# Reading a nanobody interface on a thioredoxin-like fold

A methionine with a greasy, flexible side chain sits on a helix of our target, a thioredoxin-like fold domain-containing protein. Around it lie a glutamine, a proline and loops offering hydrogen bonds. The binder is a nanobody, numbered sequentially along its chain. Every structure and binding effect here comes from computation, and none is measured.

Target: MKKIEVLGTGCKKCTVTAEQITTIAKELGTDVEVTKVTDPQIIMQYQVMSTPAVAVNGKLAHSGGIPDRKKIEAILKA

Starting nanobody: QVQLQESGGGLVQAGGSLRLSCAASGRDFSILYMGWYRQAPGKERELVATIINSGRIIYADSVRGRFTIARDNAKNTVYLQMNSLNPEDTAVYYCNAFIHDYDDGSDTLYWGQGTQVTVSS

Modelled complex:
């Protein structure tokens, strides 16, 4: 089971990202736990340049906006 | 956008102290979340301390009890007081600012150019 964190203090873009990751993981049969992280001091620890961003098992995998489907599939395969 | 200028770095003997300053401009300081990071030669940049506008502070375990972060909103400045320095604290220290854009819903992290701290044995 992959632990996926969606990073960002803005709820709408982070909510969209979390929903898309959950939906695509279900389509691919990947077992995931998706959590939204909104605490700015936790987000700063990841050193992202901009949000929304995505971490997998505590390691940053994506930043700079809502990931497209191809990026989400790549995140799920990592 | 946000401009950050660090100062206060230098050479200090082990056991000594330094105070770093970071002046911020370009945006309302009261909405900035501020932090200090460092990068030692050959290592990845790591968090040292953060302080948000409410005053909540987080420290890395390696500096807890020795370093103190503070902000002075009247001077648009964040400080890092470094006590009981050892050679492992040698690094370039970077100030950063984190800001939420309520119109865009995104967050952006800005970095200063860094200031060198060298702790001799």
């Amino acid at each position: 089971m992959k632990k996926i964190e969606v990073l960002g203090t803005g709820c709408k873009k982070c909510t969209v990202t979390a929903e898309q990751i959950t939906t695509i993981a279900k389509e691919l049969g990947t077992d995931v736990e998706v959590t939204k992280v909104t605490d700015p001091q936790i987000i700063m620890q990841y050193q992202v340049m901009s949000t929304p961003a995505v971490a997998v098992n505590g390691k940053l995998a994506h930043s700079g906006g809502i990931p497209d489907r191809k990026k989400i599939e790549a995140i799920l395969k990592a | 956008q946000v401009q950050l200028q660090e100062s206060g770095g230098g050479l200090v003997q082990a056991g000594g102290s330094l105070r770093l300053s970071c002046a911020a401009s370009g945006r309302d300081f009261s909405i900035l979340y501020m932090g200090w990071y460092r990068q030692a030669p050959g290592k990845e940049r790591e968090l040292v301390a953060t302080i948000i506008n409410s005053g909540r502070i987080i420290y890395a375990d390696s500096v807890r009890g020795r370093f103190t972060i503070a902000r002075d909103n009247a001077k648009n400045t964040v400080y890092l007081q470094m006590n009981s320095l050892n050679p492992e604290d040698t690094a370039v220290y970077y100030c950063n600012a984190f800001i939420h854009d309520y119109d865009d819903g995104s967050d952006t992290l800005y970095w200063g150019q860094g200031t060198q701290v060298t702790v001799s044995s």

Initially, the binder's Y33, T50 and F98 gather around that methionine, the target's M44. CDR2 meets the target's Q41, while CDR3 reaches its T9, K13, M49 and T51. Each mutant faces the baseline, the best design so far.

## 1. T108V

Does T108V leave the binder's affinity intact?

Result: Yes, predicted affinity holds. Threonine and valine alike only graze the target's M49 and S50, so the hydroxyl at this CDR3 position seems dispensable. The baseline stays.

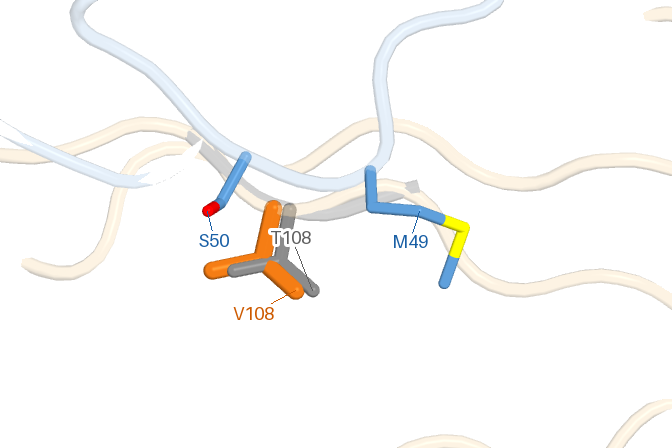
T108V beside the target's M49 and S50, with the old side chain gray, the new one orange and target residues blue. Dashes in these pictures mark polar contacts in a single prediction; the description keeps to bonds found in a majority of the models.

## 2. L109F

Does L109F strengthen or weaken the complex?

Result: Neither, as modelled. The CDR3 ring reaches the target's I43 and M44 but gives up Q47, keeping the V48 contact and backbone pairing with M49. It looks like an even trade and is not adopted.

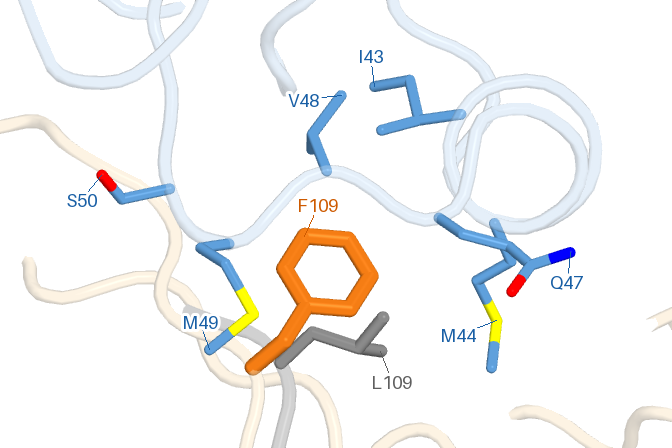
L109F with the target's I43, M44 and Q47 through S50.

## 3. F98Q, G105T, T108F

If the baseline acquires these three CDR3 edits, which way does binding move?

Result: Downward, most likely. No reliable complex emerges. F98 had rested against the target's T9, P40, I43 and M44, a largely nonpolar patch that glutamine may suit poorly, but the other edits could also contribute.

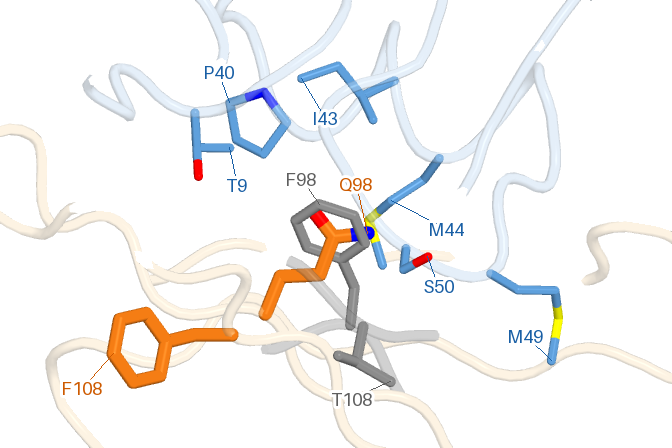
F98Q and T108F with the target's T9, P40, I43, M44, M49 and S50.

## 4. F98W

Does affinity survive F98W?

Result: No, predicted affinity drops. The model cannot place this mutant confidently. Tryptophan is still aromatic, so its larger double ring may simply be too much for the space by the target's I43 and M44.

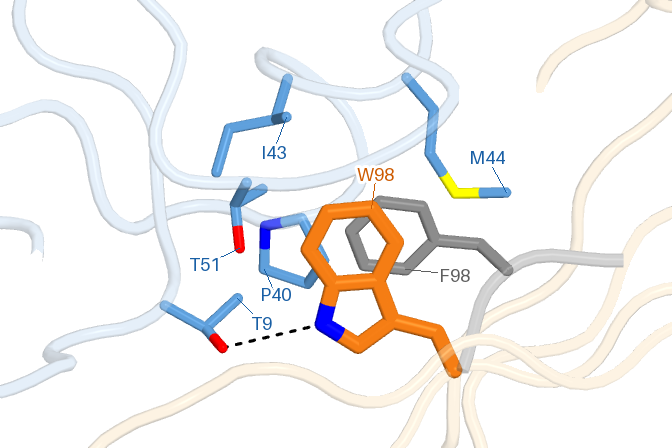
F98W with the target's T9, P40, I43, M44 and T51.

## 5. D107I

Does D107I tighten or loosen the complex?

Result: It loosens it in the prediction, leaving the docking uncertain. This CDR3 aspartate hydrogen-bonds to the target's T9 and T51. Isoleucine's side chain cannot, which plausibly explains the loss.

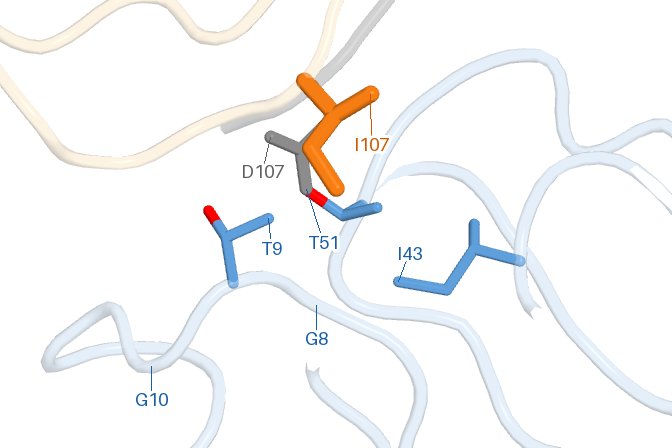
D107I with the target's G8, T9, G10, I43 and T51.

## 6. H100L

Suppose the baseline takes H100L: where does binding go?

Result: Probably down. The CDR3 histidine touches the target's T9 and hydrogen-bonds to it. Leucine offers bulk without polarity, which may be why no dependable binding arrangement appears.

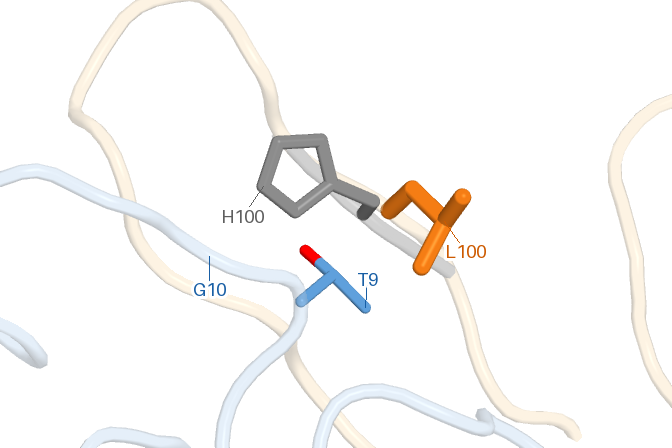
H100L near the target's T9 and G10.

## 7. G105D

Is affinity unchanged by G105D?

Result: No, predicted affinity actually rises. The CDR3 glycine had no steady partner, whereas aspartate lies against the target's C11 and hydrogen-bonds to the backbone of K12 and K13. A carboxylate suits backbone NH groups, and the nearby lysines may welcome its charge. G105D joins the baseline.

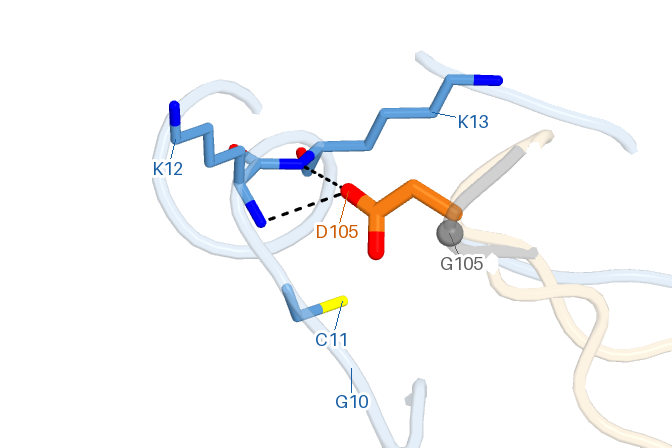
G105D with the target's G10, C11, K12 and K13.

## 8. Y33F, R56T, L109F

Together, do these edits strengthen or weaken the complex?

Result: They weaken it, by prediction, and its geometry becomes unclear. Y33 in CDR1 had touched the target's P40 and M44. R56 in CDR2 had a salt bridge to D39 and hydrogen bonds to Q41, a long reach for threonine. L109F was neutral earlier, so suspicion falls on the other two.

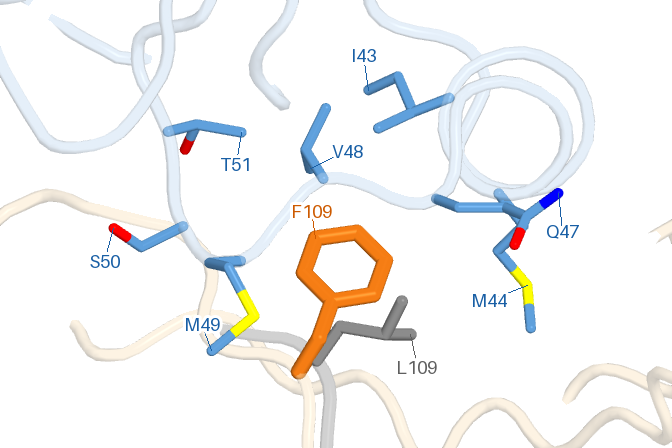
L109F with the target's I43, M44 and Q47 through T51.

## 9. Y33W, T50Y, L109Y

With these edits added, which way would binding move?

Result: Steeply downward, most likely. All three enlarge binder side chains, and both Y33 and CDR2's T50 already touch the target's M44. Crowding is plausible, but without a trustworthy structure we cannot single out a culprit.

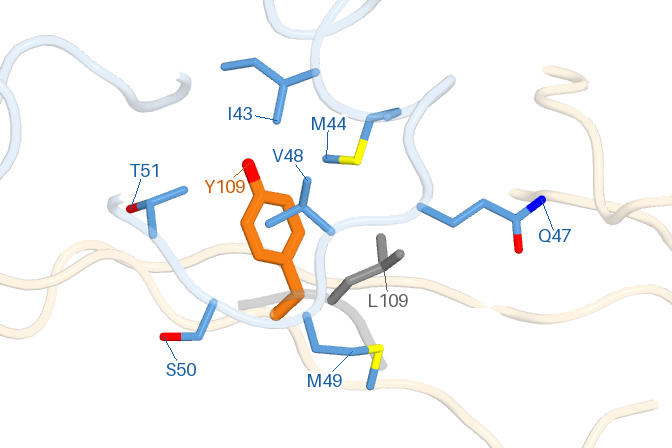
L109Y with the target's I43, M44 and Q47 through T51.

## 10. L32I

Does L32I leave affinity as it is?

Result: No, predicted affinity climbs sharply. The CDR1 leucine made no lasting contact, but isoleucine, branched nearer the backbone, settles against the target's T9 and P40. The binder's I52 gains P40 and F98 gains V48, while Y33 leaves P40 and framework Y37 releases M44 and Q47. The benefit may lie in this wider reseating. L32I is carried forward.

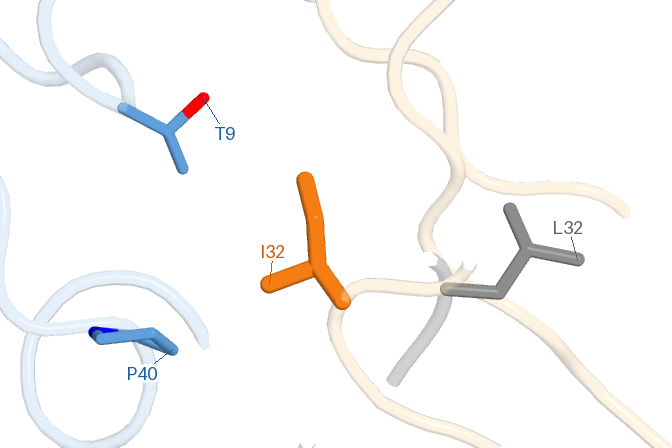
L32I beside the target's T9 and P40, with the old binder laid onto the new pose.

## 11. Y33T, S106F, L109V

Do these edits make the complex stronger or weaker?

Result: Much weaker, as computed. T33 still meets the target's M44, and F106 only brushes S50 and T51. V109 keeps its backbone bond to M49 but shifts its side-chain contact to V48. Framework contacts return while I32 loses T9 and F98 loses V48, suggesting that the reseating is partly undone. No edit is isolated.

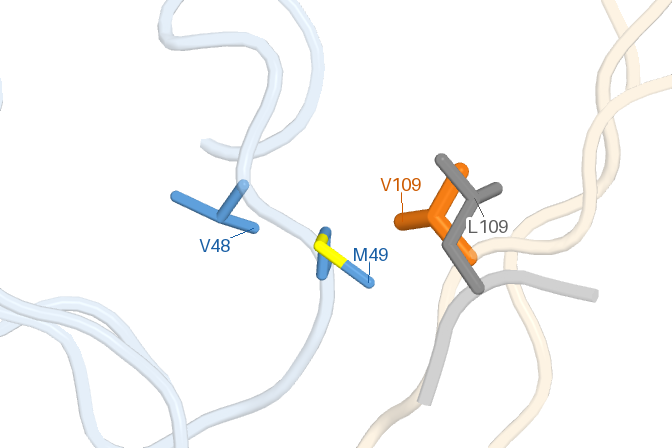
L109V beside the target's V48 and M49.

## 12. F98P

If the baseline gains F98P, where does binding head?

Result: Far downward, most likely, with no credible docking. Proline removes the ring lying against the target's I43 and V48 and constrains the CDR3 backbone. Either could be costly.

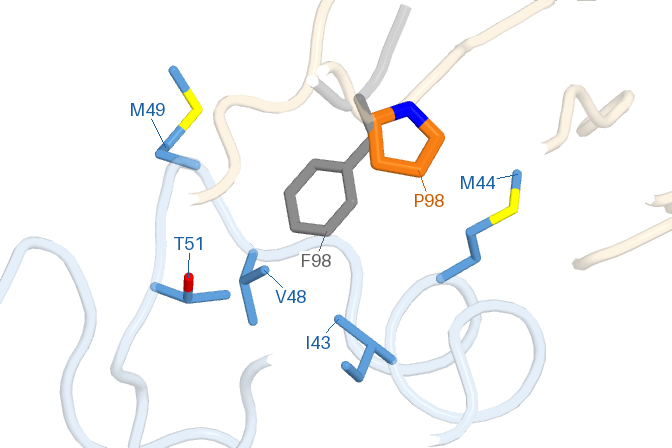
F98P with the target's I43, M44, V48, M49 and T51.

## 13. S106H

Does affinity withstand S106H?

Result: No, predicted affinity falls sharply. Both CDR3 side chains merely skim the target's T51, so local contacts do not explain it. Elsewhere, the binder's T50 loses M44 and F98 loses V48, while Y33 gains P40 and Q41, hinting at a shifted fit.

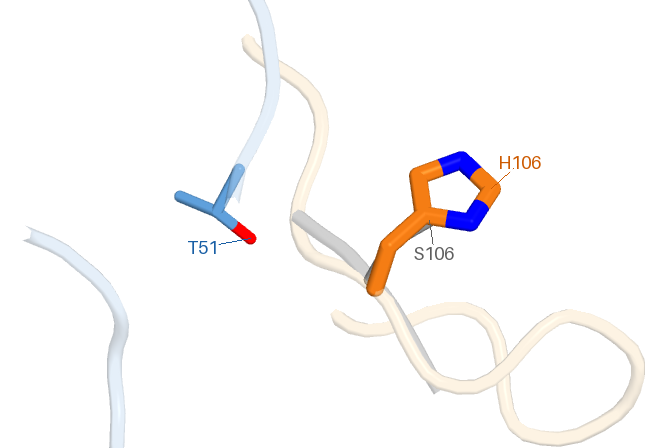
S106H near the target's T51.

## 14. R56K, I99V, T108V

Do these edits reinforce or weaken the complex?

Result: They reinforce it in the model. K56, like arginine, touches and hydrogen-bonds to the target's Q41. CDR3 position 99 still lacks a steady partner, and 108 remains marginal. The contacts reveal no cause, and all three edits enter the baseline with shared credit.

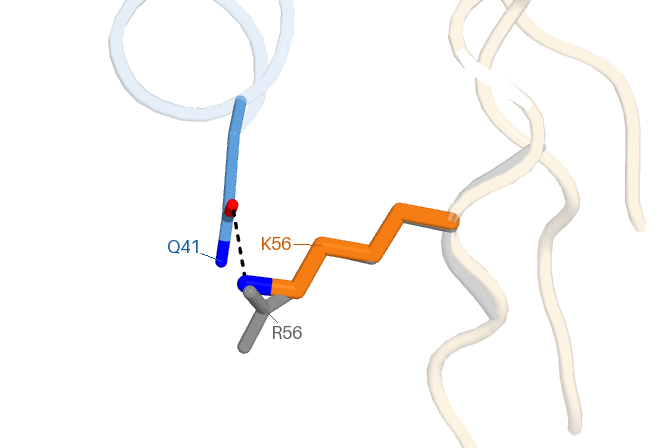
R56K beside the target's Q41.

## 15. D107L

Imagine D107L in the baseline: which way does binding go?

Result: Down a long way, most likely. Leucine still touches the target's T9 and T51 and preserves backbone bonding to T51, but the carboxylate's hydrogen bonds vanish. I32 also loses T9, and D105 its bond to K12. As with isoleucine, filling the space appears insufficient.

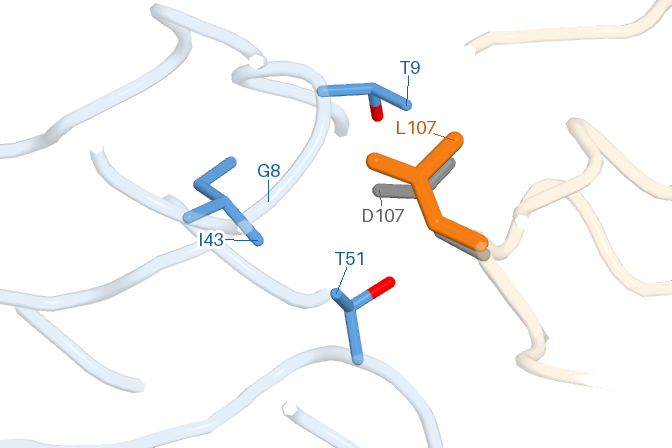
D107L with the target's G8, T9, I43 and T51.

## 16. V108W

Does V108W preserve affinity?

Result: No, predicted affinity drops heavily. Tryptophan presses against the target's S50, which valine only grazed. Yet the binder's T50 loses M44 and K56 its hydrogen bond to Q41, although Y33 and T50 make new Q41 contacts. The bulky ring may push the binder out of position.

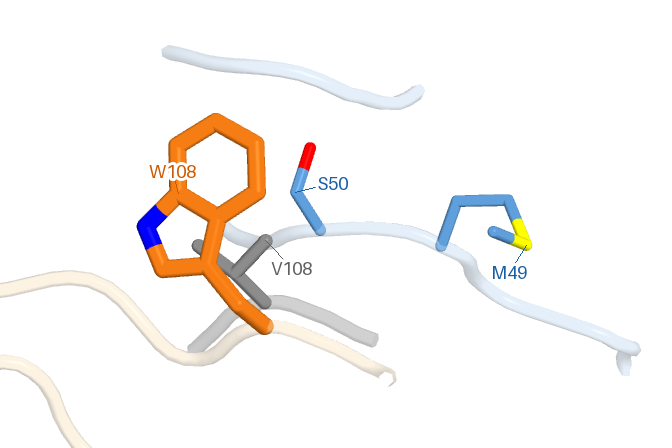
V108W beside the target's M49 and S50.

## 17. Y33R, D104K, D107S

Does this combination strengthen or weaken the complex?

Result: It weakens it greatly in the prediction, and no convincing structure forms. D104 in CDR3 had a salt bridge with the target's K13, which lysine would likely repel. R33 brings charge toward M44, and S107 drops the carboxylate serving T9 and T51. Any could contribute.

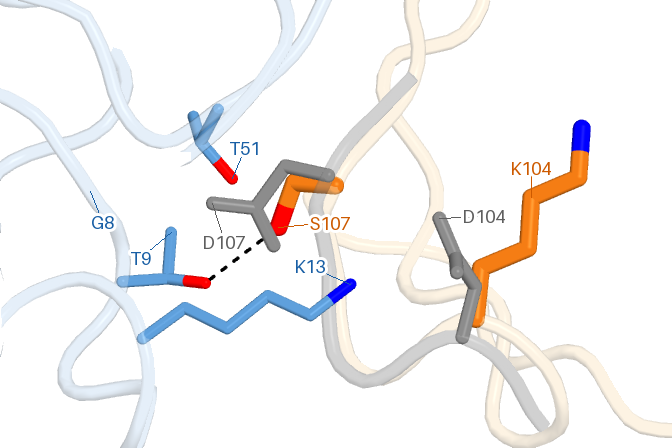
D107S and D104K with the target's G8, T9, K13 and T51.

## 18. F98Y

If the baseline acquires F98Y, which way does binding move?

Result: Probably nowhere. Tyrosine keeps the contacts with the target's I43 and V48, though D107 loses a hydrogen bond to T51. A single six-membered ring seems to fit with or without a hydroxyl. The baseline keeps F98.

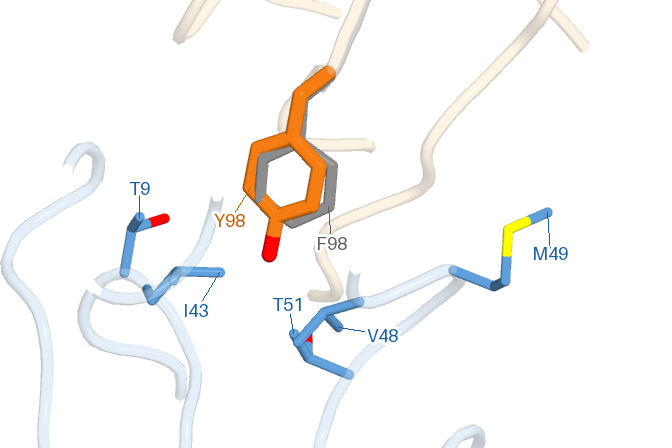
F98Y with the target's T9, I43, V48, M49 and T51.

## What the target wants

The best design is mutant 14, carrying L32I, R56K, I99V, G105D and T108V. Its modelled interface is confident, and its predicted binding far exceeds that of the start.

Final nanobody: QVQLQESGGGLVQAGGSLRLSCAASGRDFSIIYMGWYRQAPGKERELVATIINSGKIIYADSVRGRFTIARDNAKNTVYLQMNSLNPEDTAVYYCNAFVHDYDDDSDVLYWGQGTQVTVSS

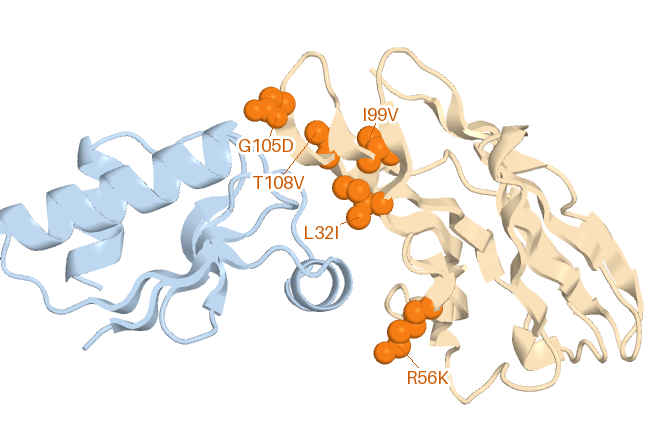
The whole final complex, target pale blue and binder pale orange, with side chains that differ from the start as orange spheres.

The predictions favor well-fitted nonpolar contact: binder isoleucine at 32 against the target's T9 and P40, phenylalanine or tyrosine at 98 against I43 and V48, and leucine at 109 along M49, where phenylalanine was tolerated early on. The binder's Y33 and T50 cover M44, while I52, I58 and a long polar side chain at 56 surround Q41.

They also favor acidic residues in CDR3: D104 for the target's K13, D105 for the backbone near K12, and D107 for T9 and T51.

They disfavor nonpolar replacements at binder position 107, tryptophan or proline at 98, and leucine at 100. Positions 106 and 108 look best kept small, since histidine and tryptophan there, respectively, are predicted to cost dearly despite how lightly those positions touch the target.